# Interface mutations in a minibinder against an alphaproteobacterial lipoprotein

The starting design was a 67-residue minibinder directed at a lipoprotein from Alphaproteobacteria. Its fourth strand paired with a target strand, while its second and third strands and the loop between them lay against target helices. All structures and binding effects described here came from computation rather than measurement.

Target sequence: MNNIVKFPVVLLFVLTGCTETSPEQLKEIYSVSRLSNGSYSAMIEVRENHASQQDKFSQSAFNEICGGPAAITSRTVSAPFNKQTTYTQRTWNPAVGQLVQTASFPVNTPHVRMTYGFECS

Starting design: SELVDKSKEFLKEVPKLGDDIDVLSVKRIGNKVIIIFTYPENGIVESIELIIDEETKEIKLKSYKDN

A model of the two together, with the target as the first chain:
């Protein structure tokens, strides 16, 4: 009788604790540039319907880049544009107890370009 | 709700979502419950859509990602 549970895997995830994106990776993700006045410019492309939620994660990313508090001094959101993404559907297969990919195809998904100015303290 | 809580527990089987899963919306269309979750991936908001058919018990996840 198999009592196999995901207990050891769950315990290992708790013990290892983190998946982190480094400040150097964040600078690339946000295309960060230092301006001549010492402030920073950052830019990302996000799905249009995610733009309002993005700010808290952008703030956190800028804090990591600064190594301390960052002040967002400007924020601009572009007009929407389409970007080709991969639509993926996975369906729970109870016979194997797993999600199984059942569809995948390209779709155009509306995005906006978010541009931030920020300063490190 | 119990459905949202069970859905979050189910989504723990999707290893890239991390601990910062939020619920964007819950809606019912016919026999289907559609829950949209958001999560940060490399500092950028992503979403995943969970669709539960309460009649057939079929569960689907839908996402839009650049490959």
């Amino acid at each position: 009788m198999n009592n196999i549970v995901k207990f050891p895997v769950v315990l290992l995830f708790v013990l290892t604790g983190c998946t982190e994106t480094s400040p150097e990776q964040l600078k690339e993700i946000y295309s960060v540039s230092r301006l001549s006045n010492g402030s920073y410019s950052a830019m990302i492309e996000v799905r249009e319907n995610h733009a309002s939620q993005q700010d808290k994660f952008s703030q956190s990313a800028f804090n990591e880049i600064c190594g301390g508090p960052a002040a967002i001094t400007s924020r601009t959101v572009s007009a929407p544009f389409n970007k080709q993404t991969t639509y993926t559907q996975r369906t729970w297969n109870p016979a194997v107890g797993q999600l199984v990919q059942t569809a995948s195809f390209p779709v155009n998904t509306p995005h906006v370009r978010m541009t931030y100015g920020f300063e490190c303290s | 709700s119990e459905l949202v809580d069970k859905s979050k527990e189910f989504l723990k089987e999707v290893p890239k979502l991390g601990d910062d899963i939020d619920v964007l919306s819950v809606k019912r269309i016919g026999n289907k419950v559609i829950i949209i979750f958001t999560y940060p991936e490399n500092g950028i908001v992503e979403s995943i859509e969970l669709i539960i058919d309460e009649e057939t018990k079929e569960i689907k996840l839908k996402s839009y990602k650049d490959n």

Binder Ile59, Leu61, Ser63 and Lys65 formed backbone hydrogen bonds with target Trp92, Arg90, Thr88 and Thr86, respectively. On the helical side, binder Val45 sat among target His50, Gln53, Gln54 and Phe57. Each variant was compared with its parent, the best design up to that point, and all mutations were in the binder.

(1) Under the G43R variant, the predicted interaction with the target was essentially unaffected. This loop position kept its backbone hydrogen bonds to target Tyr30 and Gln54, and the arginine added packing against target Leu26, Tyr30, Phe57 and Ala61 and a hydrogen bond to Ser60. The cost of ordering a long side chain may have offset these contacts. Gly43 was retained.

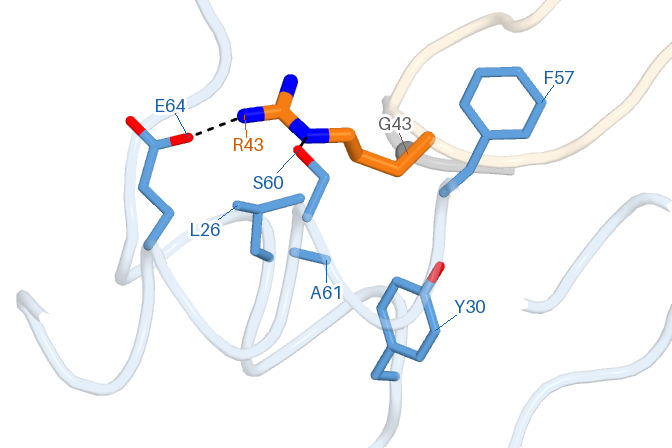
G43R is shown with the old residue in gray, the new in orange, and target Leu26, Tyr30, Phe57, Ser60, Ala61 and Glu64 in blue. Throughout, dashed lines are the polar contacts of just the one model drawn; the text follows the consensus of the predictions, so the two can differ.

(2) Swapping in T38I and S63E gave a stronger predicted binder, which became the parent. In the second strand, Ile38 packed against target Gln53 without the threonine's hydrogen bond. In the fourth, Glu63 kept the backbone pairing with target Thr88 and added a salt bridge to target Arg90. Binder Ser47 lost its hydrogen bond to target Arg47. Either the larger nonpolar side chain or the charge pairing could have supplied the gain.

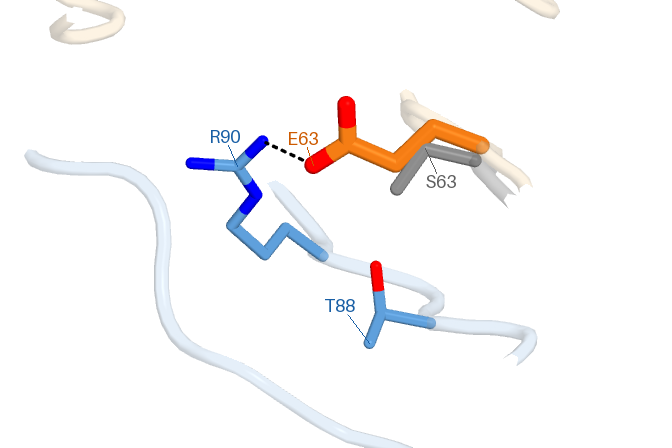
S63E is shown with target Thr88 and Arg90.

(3) K60Q appeared to leave the computed affinity lower. Lys60, in the fourth strand, had lain across target Gln89 and Thr91, whereas the shorter glutamine reached only Thr91. The lost packing may have outweighed the return of the bond from binder Ser47 to target Arg47.

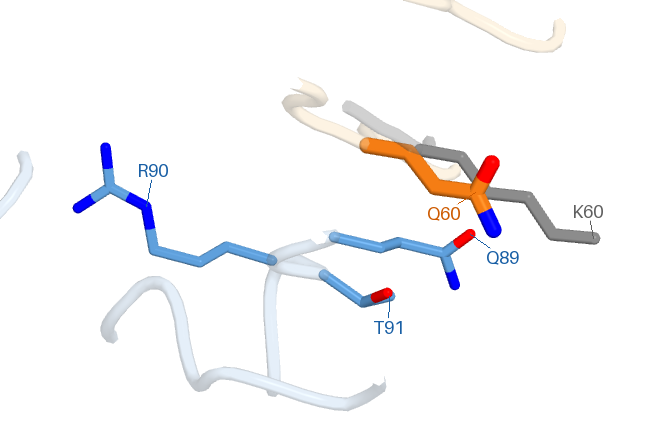
K60Q is shown with target Gln89, Arg90 and Thr91.

(4) In comparison to the parent, the binder carrying F10Y showed little change in predicted affinity and was not carried forward. Phe10, in the binder's helix, touched target Trp92 and Leu99. Tyrosine kept only the Trp92 contact, suggesting that either aromatic ring served this nonpolar patch adequately.

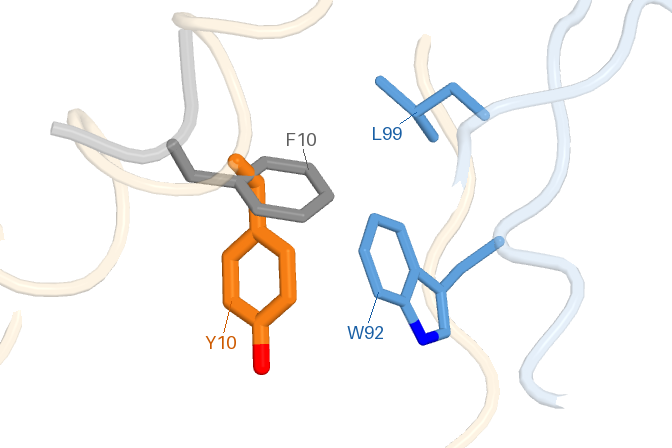
F10Y is shown beside target Trp92 and Leu99.

(5) Under the I38V variant, the modelled interaction was strongly disfavoured. Valine, one carbon smaller, scarcely reached target Gln53, and binder Asp66 lost its hydrogen bond to target His111, although binder Ser47 regained its bond to target Arg47. The reach of isoleucine therefore seemed important at this position.

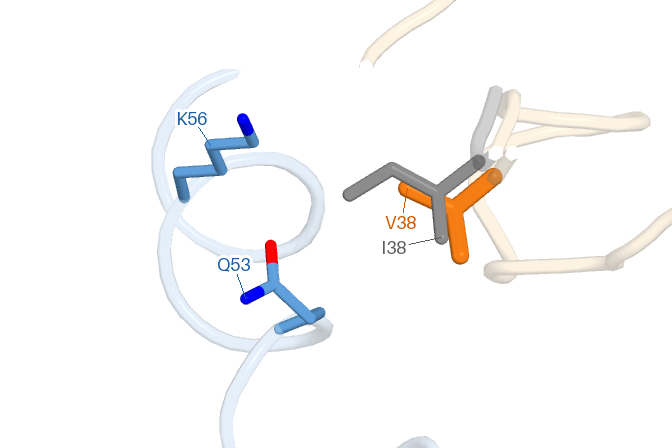
I38V is shown with target Gln53 and Lys56.

(6) Swapping in V45L produced a much weaker predicted binder. Leucine still touched the same target residues from the third strand, but the pose shifted and its backbone hydrogen bonds to target His50 and Gln54 disappeared, as did the bond from binder Gly43 to target Gln54. The larger side chain probably pushed the backbone off the helix, and new contacts elsewhere did not compensate.

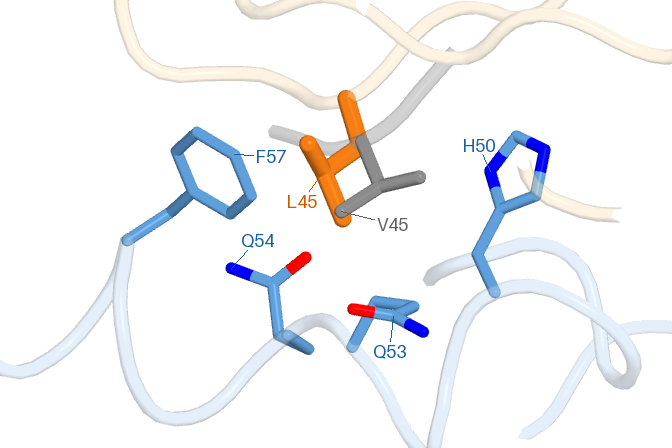
V45L is shown among target His50, Gln53, Gln54 and Phe57.

(7) V45A with K60E seemed to leave the predicted affinity lower. Ala45 preserved the backbone hydrogen bonds but no longer packed against target Gln53. Glu60 made little contact with the target strand, and binder Glu58 lost its packing on target Thr91. Both mutations removed packing, so this variant could not apportion the loss.

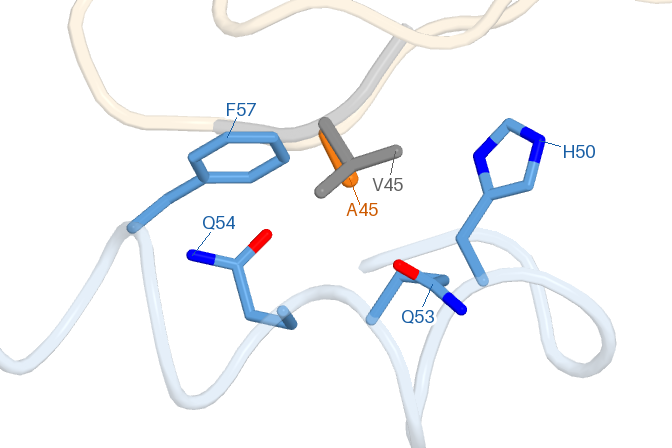
V45A is shown among target His50, Gln53, Gln54 and Phe57.

(8) Compared with the parent, the binder carrying Y64I showed a gain in predicted affinity. In the fourth strand, tyrosine had rested on target Arg47, Tyr87 and Val107; isoleucine kept Arg47 and Tyr87 and exchanged Val107 for Thr85 and Thr109. Binder Lys62 gained a hydrogen bond to target Tyr87, while binder Asp22 lost a salt bridge to target Lys56 and binder Val45 lost contact with target Gln53. A compact, β-branched residue may have suited the paired strands better. The new parent carried T38I, S63E and Y64I.

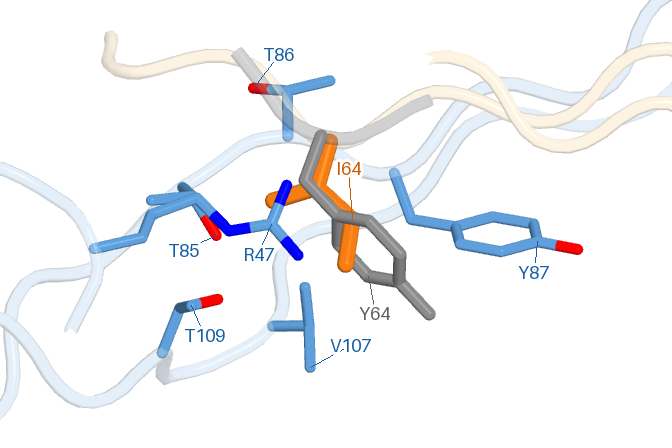
Y64I is shown with target Arg47, Thr85, Thr86, Tyr87, Val107 and Thr109.

(9) With V45L and L61K together, the predicted interaction was strongly disfavoured. Leu45 again lost its backbone hydrogen bonds, and the adjacent binder loop lost contacts with target Thr21, Ile29 and Tyr30. Lys61 stayed paired with target Arg90 but placed a like charge beside it. Repulsion may have contributed, although V45L alone had already caused a large loss.

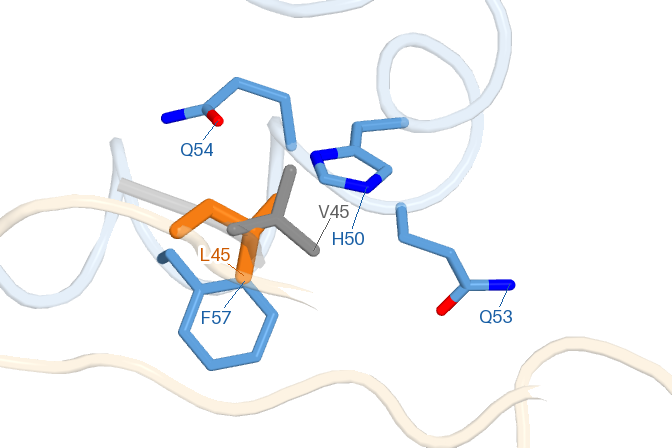
V45L is shown against target His50, Gln53, Gln54 and Phe57.

(10) Introducing K60E alone gave a weaker predicted binder. Glutamate gave up the lysine's packing on target Gln89 and Thr91, and binder Lys62 lost its bond to target Tyr87. Together with K60Q, this suggested that the site favoured lysine's long aliphatic stem, its positive charge, or both.

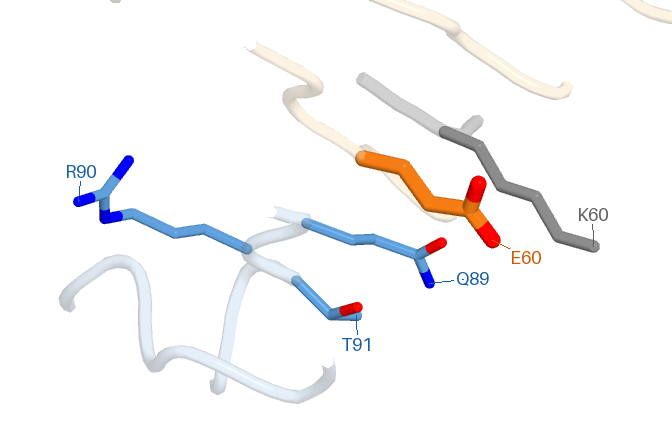
K60E is shown with target Gln89, Arg90 and Thr91.

(11) E46A with N67T appeared to lower the computed affinity. Third-strand position 46 only grazed target His50 before and after. At the binder's C-terminus, Asn67 had hydrogen-bonded to target Thr86 and the backbone of target Gln84, whereas threonine merely packed against Thr85 and Thr86. The bond from binder Asp66 to target His111 also went. These polar losses offered a plausible explanation, but neither mutation was isolated.

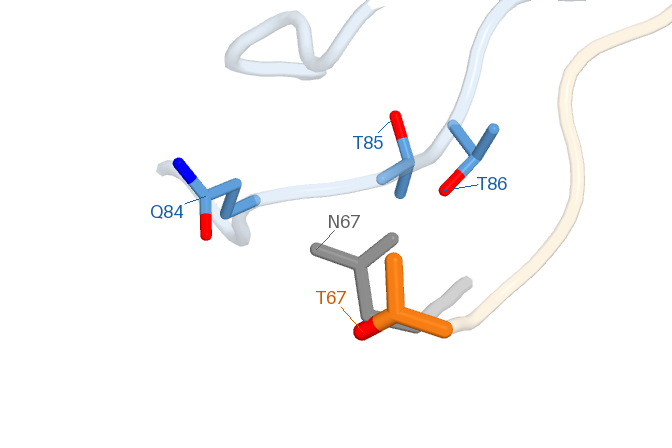
N67T is shown with target Gln84, Thr85 and Thr86.

(12) Relative to the parent, K62N showed no appreciable change in predicted affinity, and Lys62 stayed. Asparagine preserved this fourth-strand position's packing on target Tyr87 and Gln89 and its hydrogen bond to Tyr87, while adding a bond to Gln89. A positive charge thus seemed dispensable here.

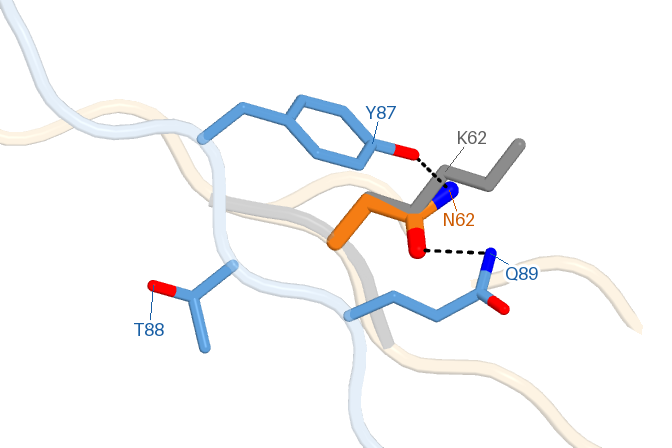
K62N is shown with target Tyr87, Thr88 and Gln89.

(13) Under the L24F variant, the modelled interaction was disfavoured. Both leucine and the bulkier phenylalanine rested against target Gln53 from the binder's first strand, so the contacts did not explain the loss.

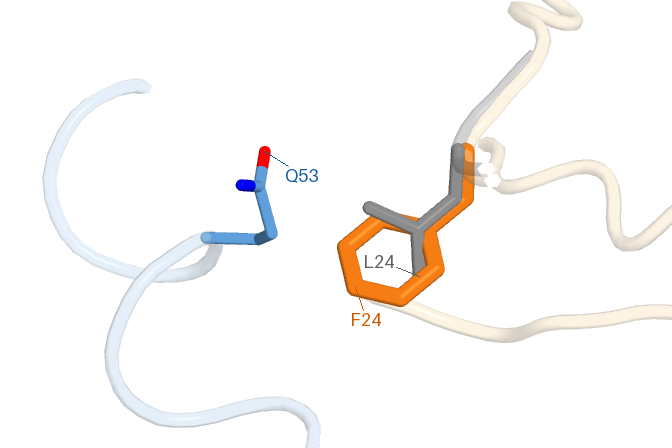
L24F is shown beside target Gln53.

(14) Swapping in L61V left a binder predicted to be about as good, and the parent stood. Valine maintained the backbone pairing with target Arg90 and touched target Leu99. Its nonpolar character and preference for strands probably made it an adequate substitute.

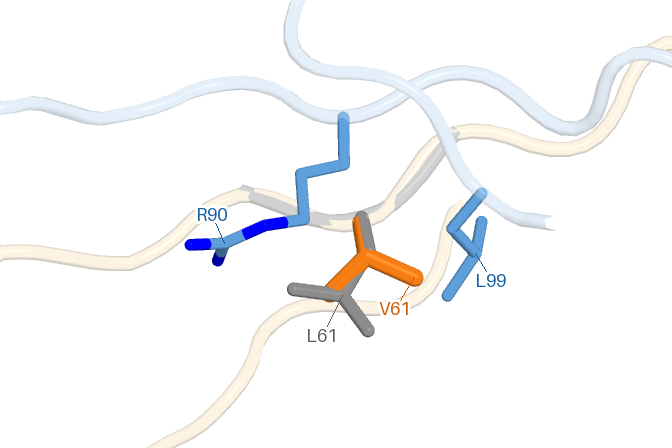
L61V is shown with target Arg90 and Leu99.

(15) I59M with L61W seemed to leave the predicted affinity lower. Met59 kept the isoleucine's contacts with target Trp92, and Trp61 stayed paired while adding packing on target Arg90 and Leu99. However, binder Lys60 lost contact with target Gln89, and binder Lys62 lost its bond to target Tyr87. The new side chains may have disturbed their neighbours along the strand.

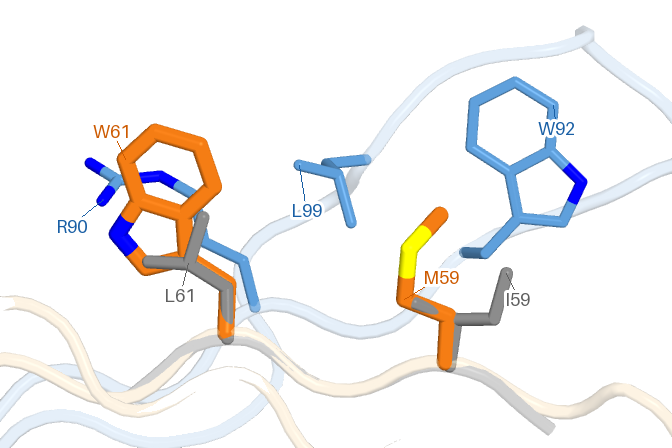
I59M and L61W are shown with target Arg90, Trp92 and Leu99.

(16) In comparison to the parent, the binder carrying L61N and E63F showed a large loss of predicted affinity. Phe63 paired with target Arg90 instead of Thr88, Asn61 moved along to target Thr91 and Trp92, and binder Ile59 lost its backbone pairing with Trp92. Phe63 also packed on target Leu99, which binder Phe10 no longer touched. This slip in strand register probably caused the loss, though it could not be assigned to either mutation.

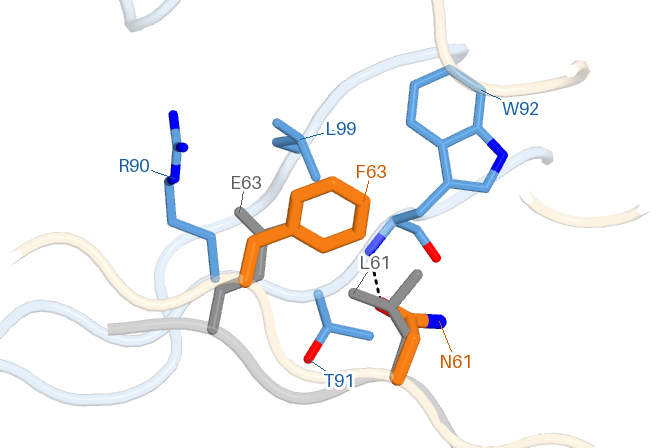
L61N and E63F are shown with target Arg90, Thr91, Trp92 and Leu99, with the old binder laid onto the new pose.

(17) With K62R and N67Q, the predicted interaction was essentially unaffected, and neither mutation was adopted. Arg62 packed against and hydrogen-bonded to target Tyr87 and Gln89, while Gln67 lost the asparagine's bonds to target Gln84 and Thr86. The effects may have cancelled, or both may have been small.

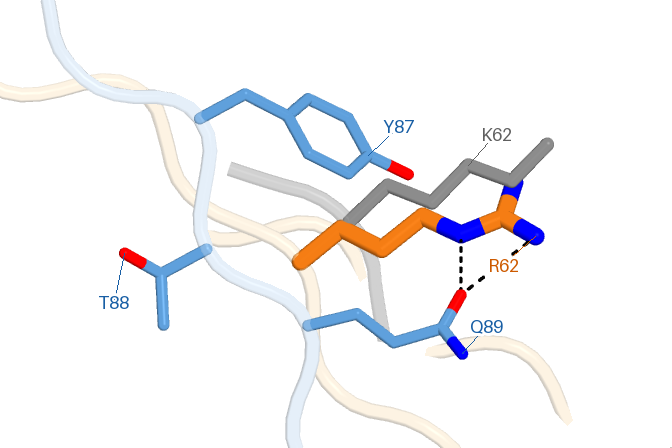
K62R is shown with target Tyr87, Thr88 and Gln89.

The best design overall was variant 8, carrying T38I, S63E and Y64I. It was predicted to bind far better than the starting design, and its interface was modelled with confidence.

Final design: SELVDKSKEFLKEVPKLGDDIDVLSVKRIGNKVIIIFIYPENGIVESIELIIDEETKEIKLKEIKDN

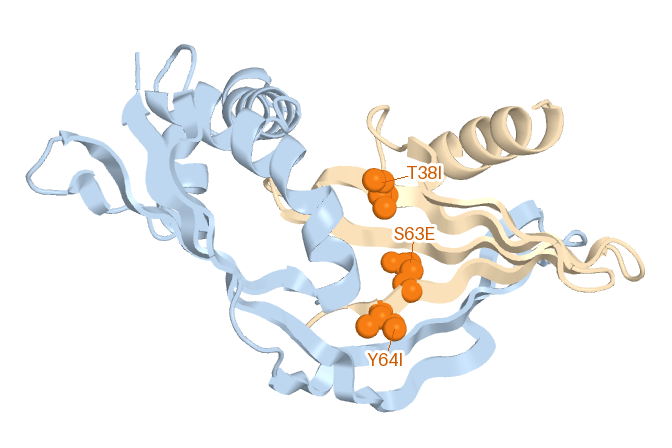
The final complex is shown with the target in pale blue, the binder in pale orange, and side chains that differ from the start as orange spheres.

The predictions favoured a binder strand, spanning positions 59 to 65, paired in register with target Thr86 to Trp92. Along it, they preferred lysine to glutamine or glutamate at 60 and isoleucine to tyrosine at 64. Position 61 accepted leucine or valine, and 62 accepted lysine, asparagine or arginine, each able to hydrogen-bond to target Tyr87. Binder Glu63 was compatible, but its contribution was never isolated and its salt bridge was absent from the final model. Either phenylalanine or tyrosine served at binder position 10, against target Trp92.

Against the target helices, the predictions favoured isoleucine at binder position 38 and leucine at 24, both touching target Gln53, and valine at 45, apparently compact enough to let the backbone bond to target His50 and Gln54. They argued against shortening 38 or enlarging 24 or 45. Charged, polar or bulky residues at 61 also fared poorly, although only ever alongside another mutation. Added side-chain contacts often brought no predicted benefit, whereas variants that broke backbone hydrogen bonds to the target were among the weakest.